Editing a minibinder against a FecR domain protein

The target is a FecR protein domain-containing protein from Alphaproteobacteria.

Target sequence: MRGWWIVVAALGGFPIPVQAQAQVSGCTLQRSGSPTRQVLRCQDGLQLEAEPGADYALVDRDRDGRPDEVNLRNRALLIEAEPSSRGVGFQVRTPVAIAAVRGTHWAVDVAEGKTAVFVLSGRVAVRRSNARTGVELGSGEGVDVDSGRAPLTVKRWPTARANALLGRFGRQIR

Starting binder sequence: MKNEFGLTEEQIDELLETYRYAKRSAGGASKEKIKQYFQEFLKEEGIKLSEKKLNELYEYLKEKYKNQ

The two are predicted to dock like this:
Amino acid sequence: MRGWWIVVAALGGFPIPVQAQAQVSGCTLQRSGSPTRQVLRCQDGLQLEAEPGADYALVDRDRDGRPDEVNLRNRALLIEAEPSSRGVGFQVRTPVAIAAVRGTHWAVDVAEGKTAVFVLSGRVAVRRSNARTGVELGSGEGVDVDSGRAPLTVKRWPTARANALLGRFGRQIR
Amino acid sequence: MKNEFGLTEEQIDELLETYRYAKRSAGGASKEKIKQYFQEFLKEEGIKLSEKKLNELYEYLKEKYKNQ
């Protein structure tokens, strides 16, 4: 009468309700509140948060079940990507910019024909869609990309400006 | 430069960008939330404004945003 019948009770005939989770291109989609947004949790430590009405599509160009690009056409994403040892990174394509990452936490916003990129941690390479070279952003830095051809200007963003963007995801920096 | 708030043009430009990012949120940020971001910026710059001046700054930047 020792212990082993207790294990049966602990494993619980307690049914766990299936959450309304869906898979999208190899990611698990979940809604979150405070604020309302979509959260995609993907393999290899990739997570995307999309604000309501964001117009995006995941792309899996090598068909390995893991997205390697997102096309963002409107509104904002907050992205967390863990470092990868494989040499193939993750990138965001917008109408005017391409941002490529390895092991980063960063935000991208598309509105009014412009793309803004801000980096919380790590490094993000940003270029105009039709350019071969661009700039690199580190923590606390951002860039605004318009439809023009002028060289991109990296700035350290004031905390208030960064928080005006990150607050759309319930985040802030100090 | 004649600036009734005692701010440089660079500081005004940063506050305008702060306004723009807050207004582009899905529901649009409230006046109170935007004023909180403005106070955060002003504290970061070591500047204090009265509540009256903060409201005037808000209306100034709101109008400046509309004219772009």

All structures and binding changes here are computed predictions, not measurements.

Problem: With T18Y in the starting binder, is binding tightened or loosened?

Solution: Loosened, the prediction suggests. Binder T18, in helix 1, rests against target A160. With tyrosine, the binder docks differently and the ring meets target A22 and L29, perhaps because it cannot fit the original site. The edit is dropped.

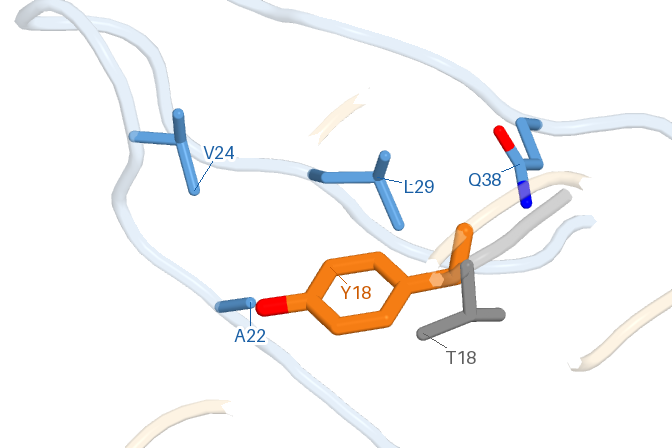
T18Y near target A22, V24, L29 and Q38, with the old binder laid onto the new pose, the old side chain gray, the new one orange and target residues blue. The close-ups each come from a single predicted structure, whose polar contacts are dashed; only those that persist from model to model count as bonds in the text.

Problem: If you tried Y37A, what outcome would you anticipate?

Solution: A large predicted decline. From helix 2, binder Y37 lies against target N163 and A164 and hydrogen-bonds to the N163 backbone. The alanine mutant has no reliable pose, plausibly because the ring's packing surface is gone. Y37 stays.

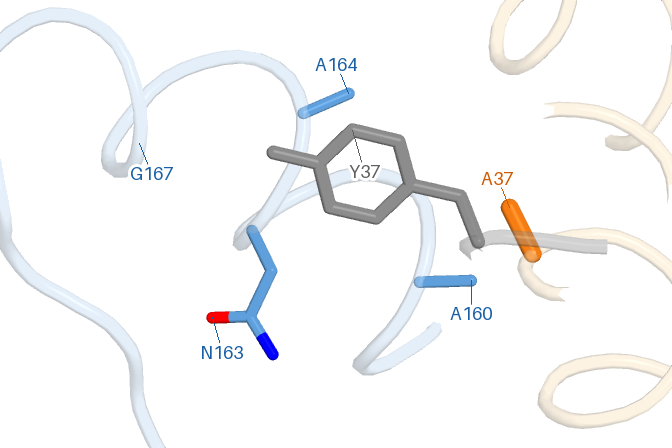
Y37A beside target A160, N163, A164 and G167.

Problem: Is A22F a neutral change for binding?

Solution: No, it is predicted to be very harmful. Binder A22, in helix 1, only grazes target A164. Phenylalanine leaves the docking uncertain, suggesting too little room for a ring, and is discarded.

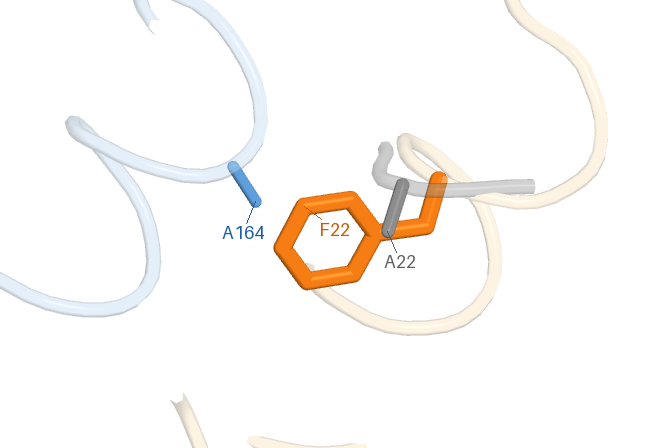
A22F near target A164, with the mutant laid onto the earlier pose.

Problem: Which direction does binding move with E17M/A26E?

Solution: Upward, as modelled, making this the best design so far. Binder position 17 in helix 1 still leans on target R161, and loop position 26 on target P52. Binder T18 loses contact with target A160, and binder R20 approaches the similarly charged target K114. These contacts do not explain the gain, and neither edit can take sole credit.

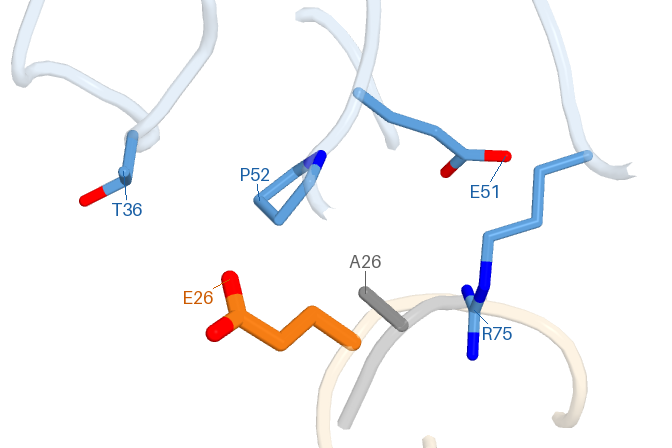
A26E beside target T36, E51, P52 and R75.

Problem: Is binding preserved when E40H/F41M is added?

Solution: No, predicted binding falls sharply. In helix 2, binder E40 meets target A160, and binder F41 meets target P158. The mutant cannot be placed with confidence and is dropped. Losing an aromatic ring against proline may matter, but either edit could be responsible.

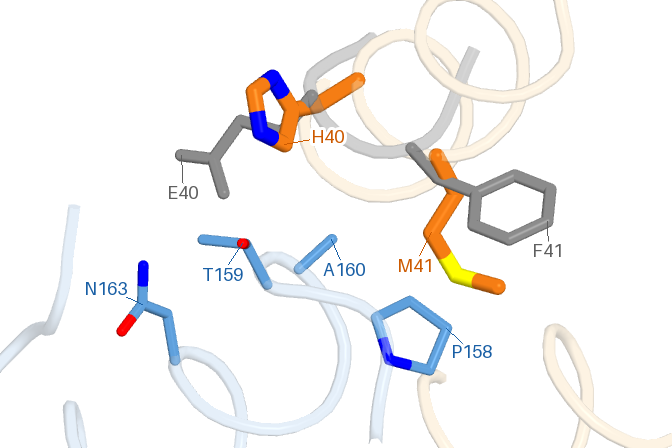
E40H/F41M beside target P158, T159, A160 and N163.

Problem: Does S25P/E40L tighten or loosen binding?

Solution: It tightens predicted binding, and both edits carry forward. Binder L40 covers target T159 as well as A160, and binder T18 regains target A160. In the binder's loop, serine's contact with target R168 gives way to proline's glancing contacts with target E51, R75 and R168. Wider packing or a stiffer loop may outweigh the backbone hydrogen bonds lost at target R75 and T159.

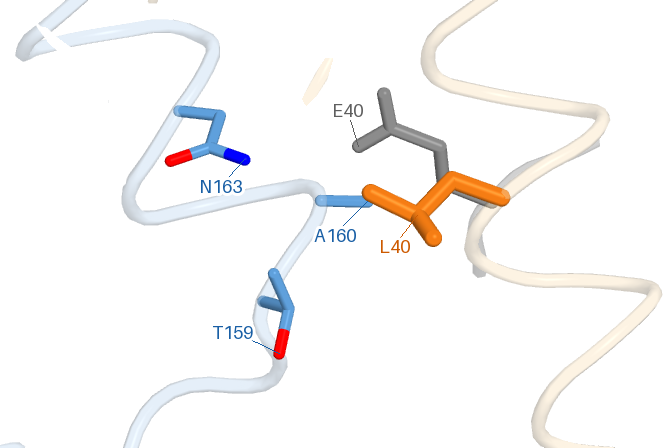
E40L beside target T159, A160 and N163.

Problem: Is Y21E neutral as far as binding goes?

Solution: Yes, roughly neutral in the model. Binder Y21, in helix 1, nestles among target A116, W157, R161, A164 and L165 and hydrogen-bonds to target D144. Glutamate packs less and sits near the acidic target D109 and D144, but its salt bridges to target R161 and R168 may compensate. Y21 is retained.

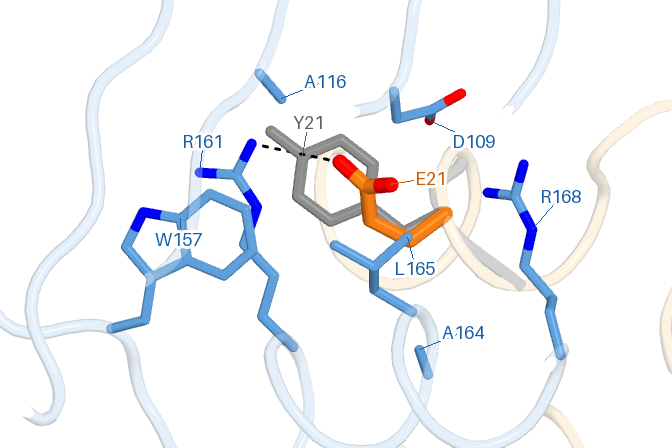
Y21E among target D109, A116, W157, R161 and R168.

Problem: Which way does binding move with L40V/E44S?

Solution: Downward, by prediction. Binder V40 reaches target A160 but no longer T159, while binder S44 loses glutamate's hydrogen bond to that threonine and finds no steady partner. Shortening both side chains probably loosens helix 2's hold, and neither edit is kept.

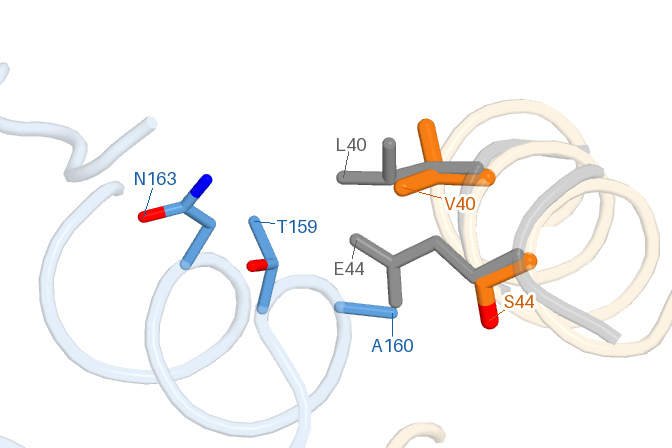
L40V/E44S beside target T159, A160 and N163.

Problem: Is binding preserved in the E14F mutant?

Solution: No, it is predicted to be greatly reduced. Binder E14, in helix 1, forms salt bridges with target K155 and R161 and touches target P158. Phenylalanine cannot pair with those charges, which may be why no dependable pose emerges. The edit is rejected.

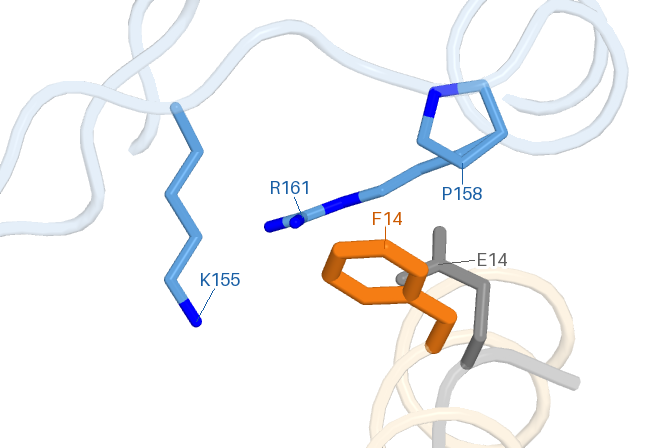
E14F beside target K155, P158 and R161.

Problem: With R20W/E44H, is binding tightened or loosened?

Solution: Seemingly neither, in the model. Binder position 20, in helix 1, trades a salt bridge with target E112 and possible repulsion from target K114 for packing against target A111. Binder H44 touches target T159 without the former hydrogen bond. Gains and losses may cancel, and the best design so far stands.

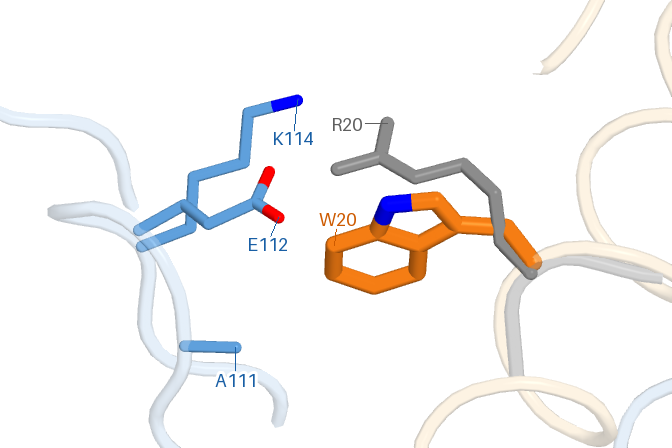
R20W beside target A111, E112 and K114.

Problem: What would you anticipate from T18Y, now made in the best design so far?

Solution: A steep decline in computed binding. Binder T18 now fits against both target A160 and R161, and tyrosine yields no trustworthy pose. Both attempts suggest a space suited to a small side chain, so threonine stays.

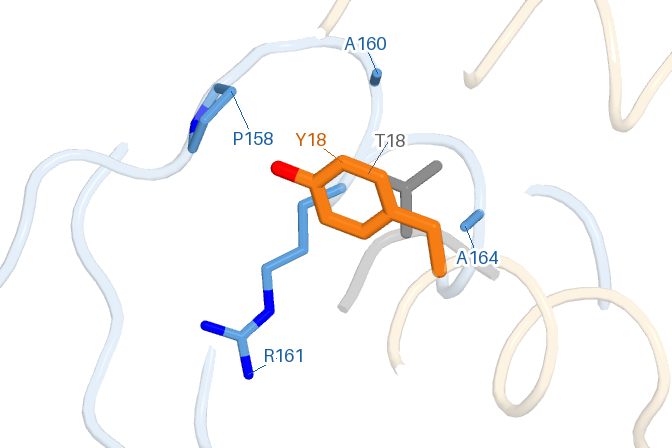
T18Y beside target P158, A160, R161 and A164.

Problem: Is E14D a neutral change?

Solution: No, it is predicted to be beneficial, and it carries forward. Binder D14 keeps the salt bridges to target K155 and R161 and the contact with target P158. New hydrogen bonds join binder Y21 to target R161 and binder E44 to the target T159 backbone. The shorter acid may let its neighbours settle more snugly.

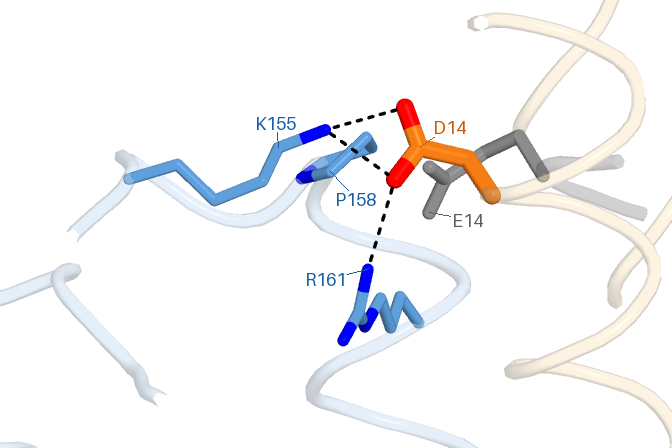
E14D beside target K155, P158 and R161.

Problem: In which direction does R20Y/L40K move binding?

Solution: Downward, as computed, so both edits are dropped. Binder Y20 merely brushes target A111 and K114, giving up arginine's salt bridge to target E112 and hydrogen bond to the A111 backbone. Binder K40 keeps target T159 but loses A160. Lost charge pairing, reduced packing or both could be the cause.

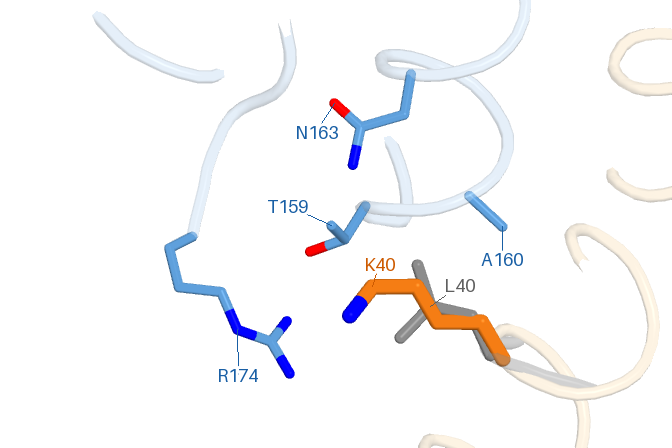
L40K beside target T159, A160, N163 and R174.

Problem: Does the A22V mutant preserve binding?

Solution: No, modelled binding is reduced. Valine makes fuller contact with target A164, but neighbouring binder Y21 loses its contact with target A116 and its hydrogen bond to target D144. As with phenylalanine, extra bulk seems to disturb the fit. Alanine remains.

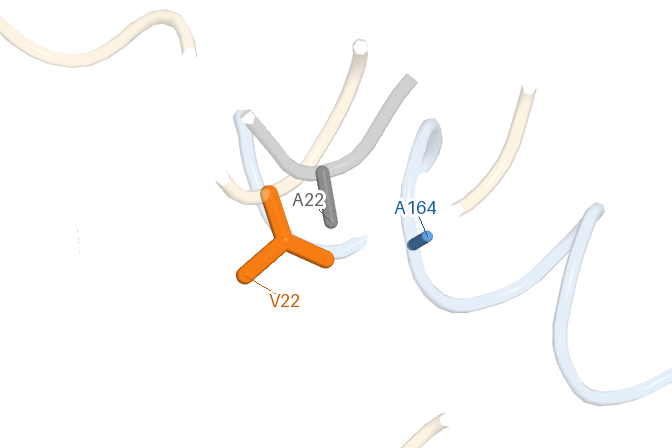
A22V beside target A164.

Problem: Is binding tighter or looser with E26P/F41Y?

Solution: Looser, according to the prediction. Binder P26 lies against target E51, P52 and R75 but lacks glutamate's salt bridge to R75. Binder Y41 meets target P158 as phenylalanine does. The missing charge is a plausible cause, though the added hydroxyl could also matter. Neither edit is adopted.

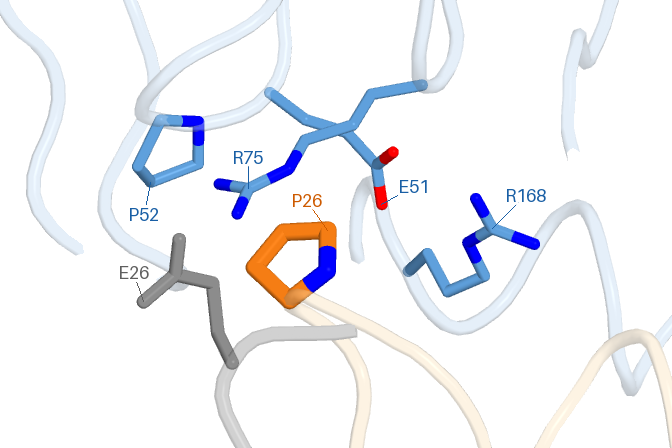
E26P beside target E51, P52, R75 and R168.

Problem: If you tried R24Y, what would you expect?

Solution: Essentially no predicted change. In the binder's loop, tyrosine keeps the contact with target A111 and loses the salt bridge to target D109. Removing a positive charge near target R168 may offset that loss. R24 stays.

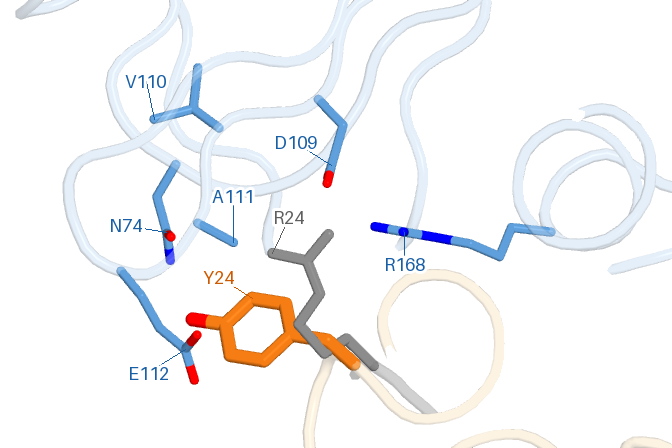
R24Y near target D109, A111 and R168.

Problem: Is L40Q neutral for binding?

Solution: Yes, about neutral as modelled. Glutamine rests on target T159 and A160 just as leucine does, suggesting that fit matters more here than a purely hydrophobic side chain. The binder keeps L40.

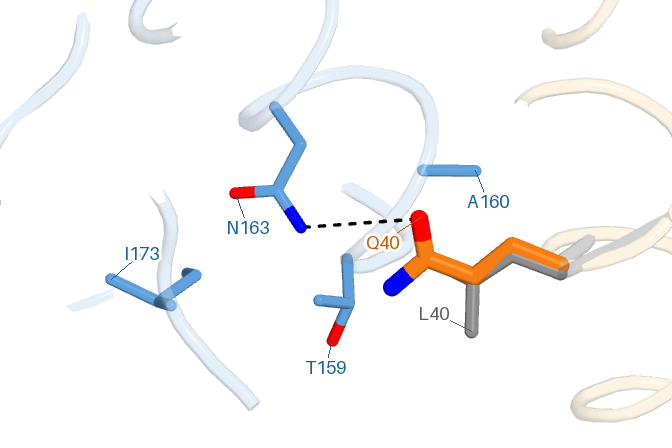
L40Q beside target T159, A160, N163 and I173.

Problem: Is binding preserved with Y37F?

Solution: Yes, it is predicted to be essentially preserved. Phenylalanine loses the hydrogen bond to the target N163 backbone but still covers target N163 and A164. Set beside Y37A, this implies that the ring matters more than the hydroxyl. Y37 is retained.

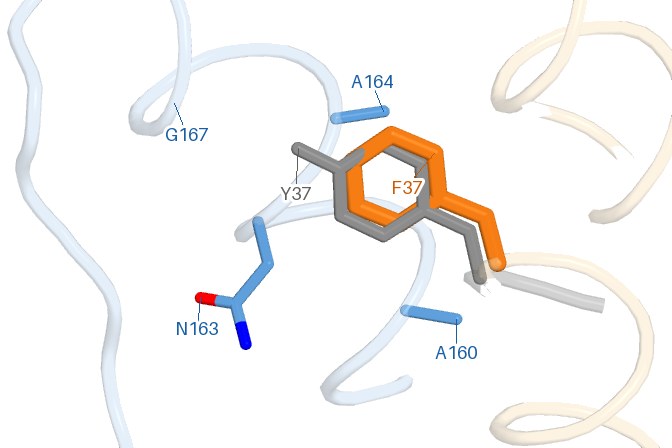
Y37F beside target A160, N163, A164 and G167.

The best design overall carries E14D/E17M/S25P/A26E/E40L. Its interface is modelled with confidence, and its predicted binding is far better than the starting binder's.

Final sequence: MKNEFGLTEEQIDDLLMTYRYAKRPEGGASKEKIKQYFQLFLKEEGIKLSEKKLNELYEYLKEKYKNQ

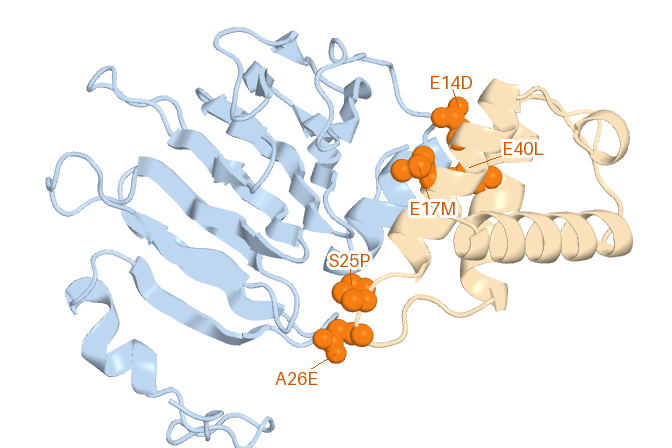
The final complex, with the target pale blue, the binder pale orange and side chains that differ from the start as orange spheres.

Against this target, the predictions favor an acid at binder position 14, preferably aspartate, facing target K155 and R161, and an aromatic ring at binder 37 over target N163 and A164. They also favor keeping the small binder T18 and A22 against the target helix bearing A160 and A164.

Evidence from paired edits is less direct. It supports binder M17 against target R161, binder P25 and E26 near target R75, and binder L40, F41 and E44 along target P158 to A160. Some single swaps do about equally well: glutamine at binder 40, tyrosine at 24, and glutamate at 21, where salt bridges appear to replace ring packing. The changes to avoid are added bulk at binder 18 or 22, a hydrophobic ring in place of the acid at 14, and loss of the ring at 37.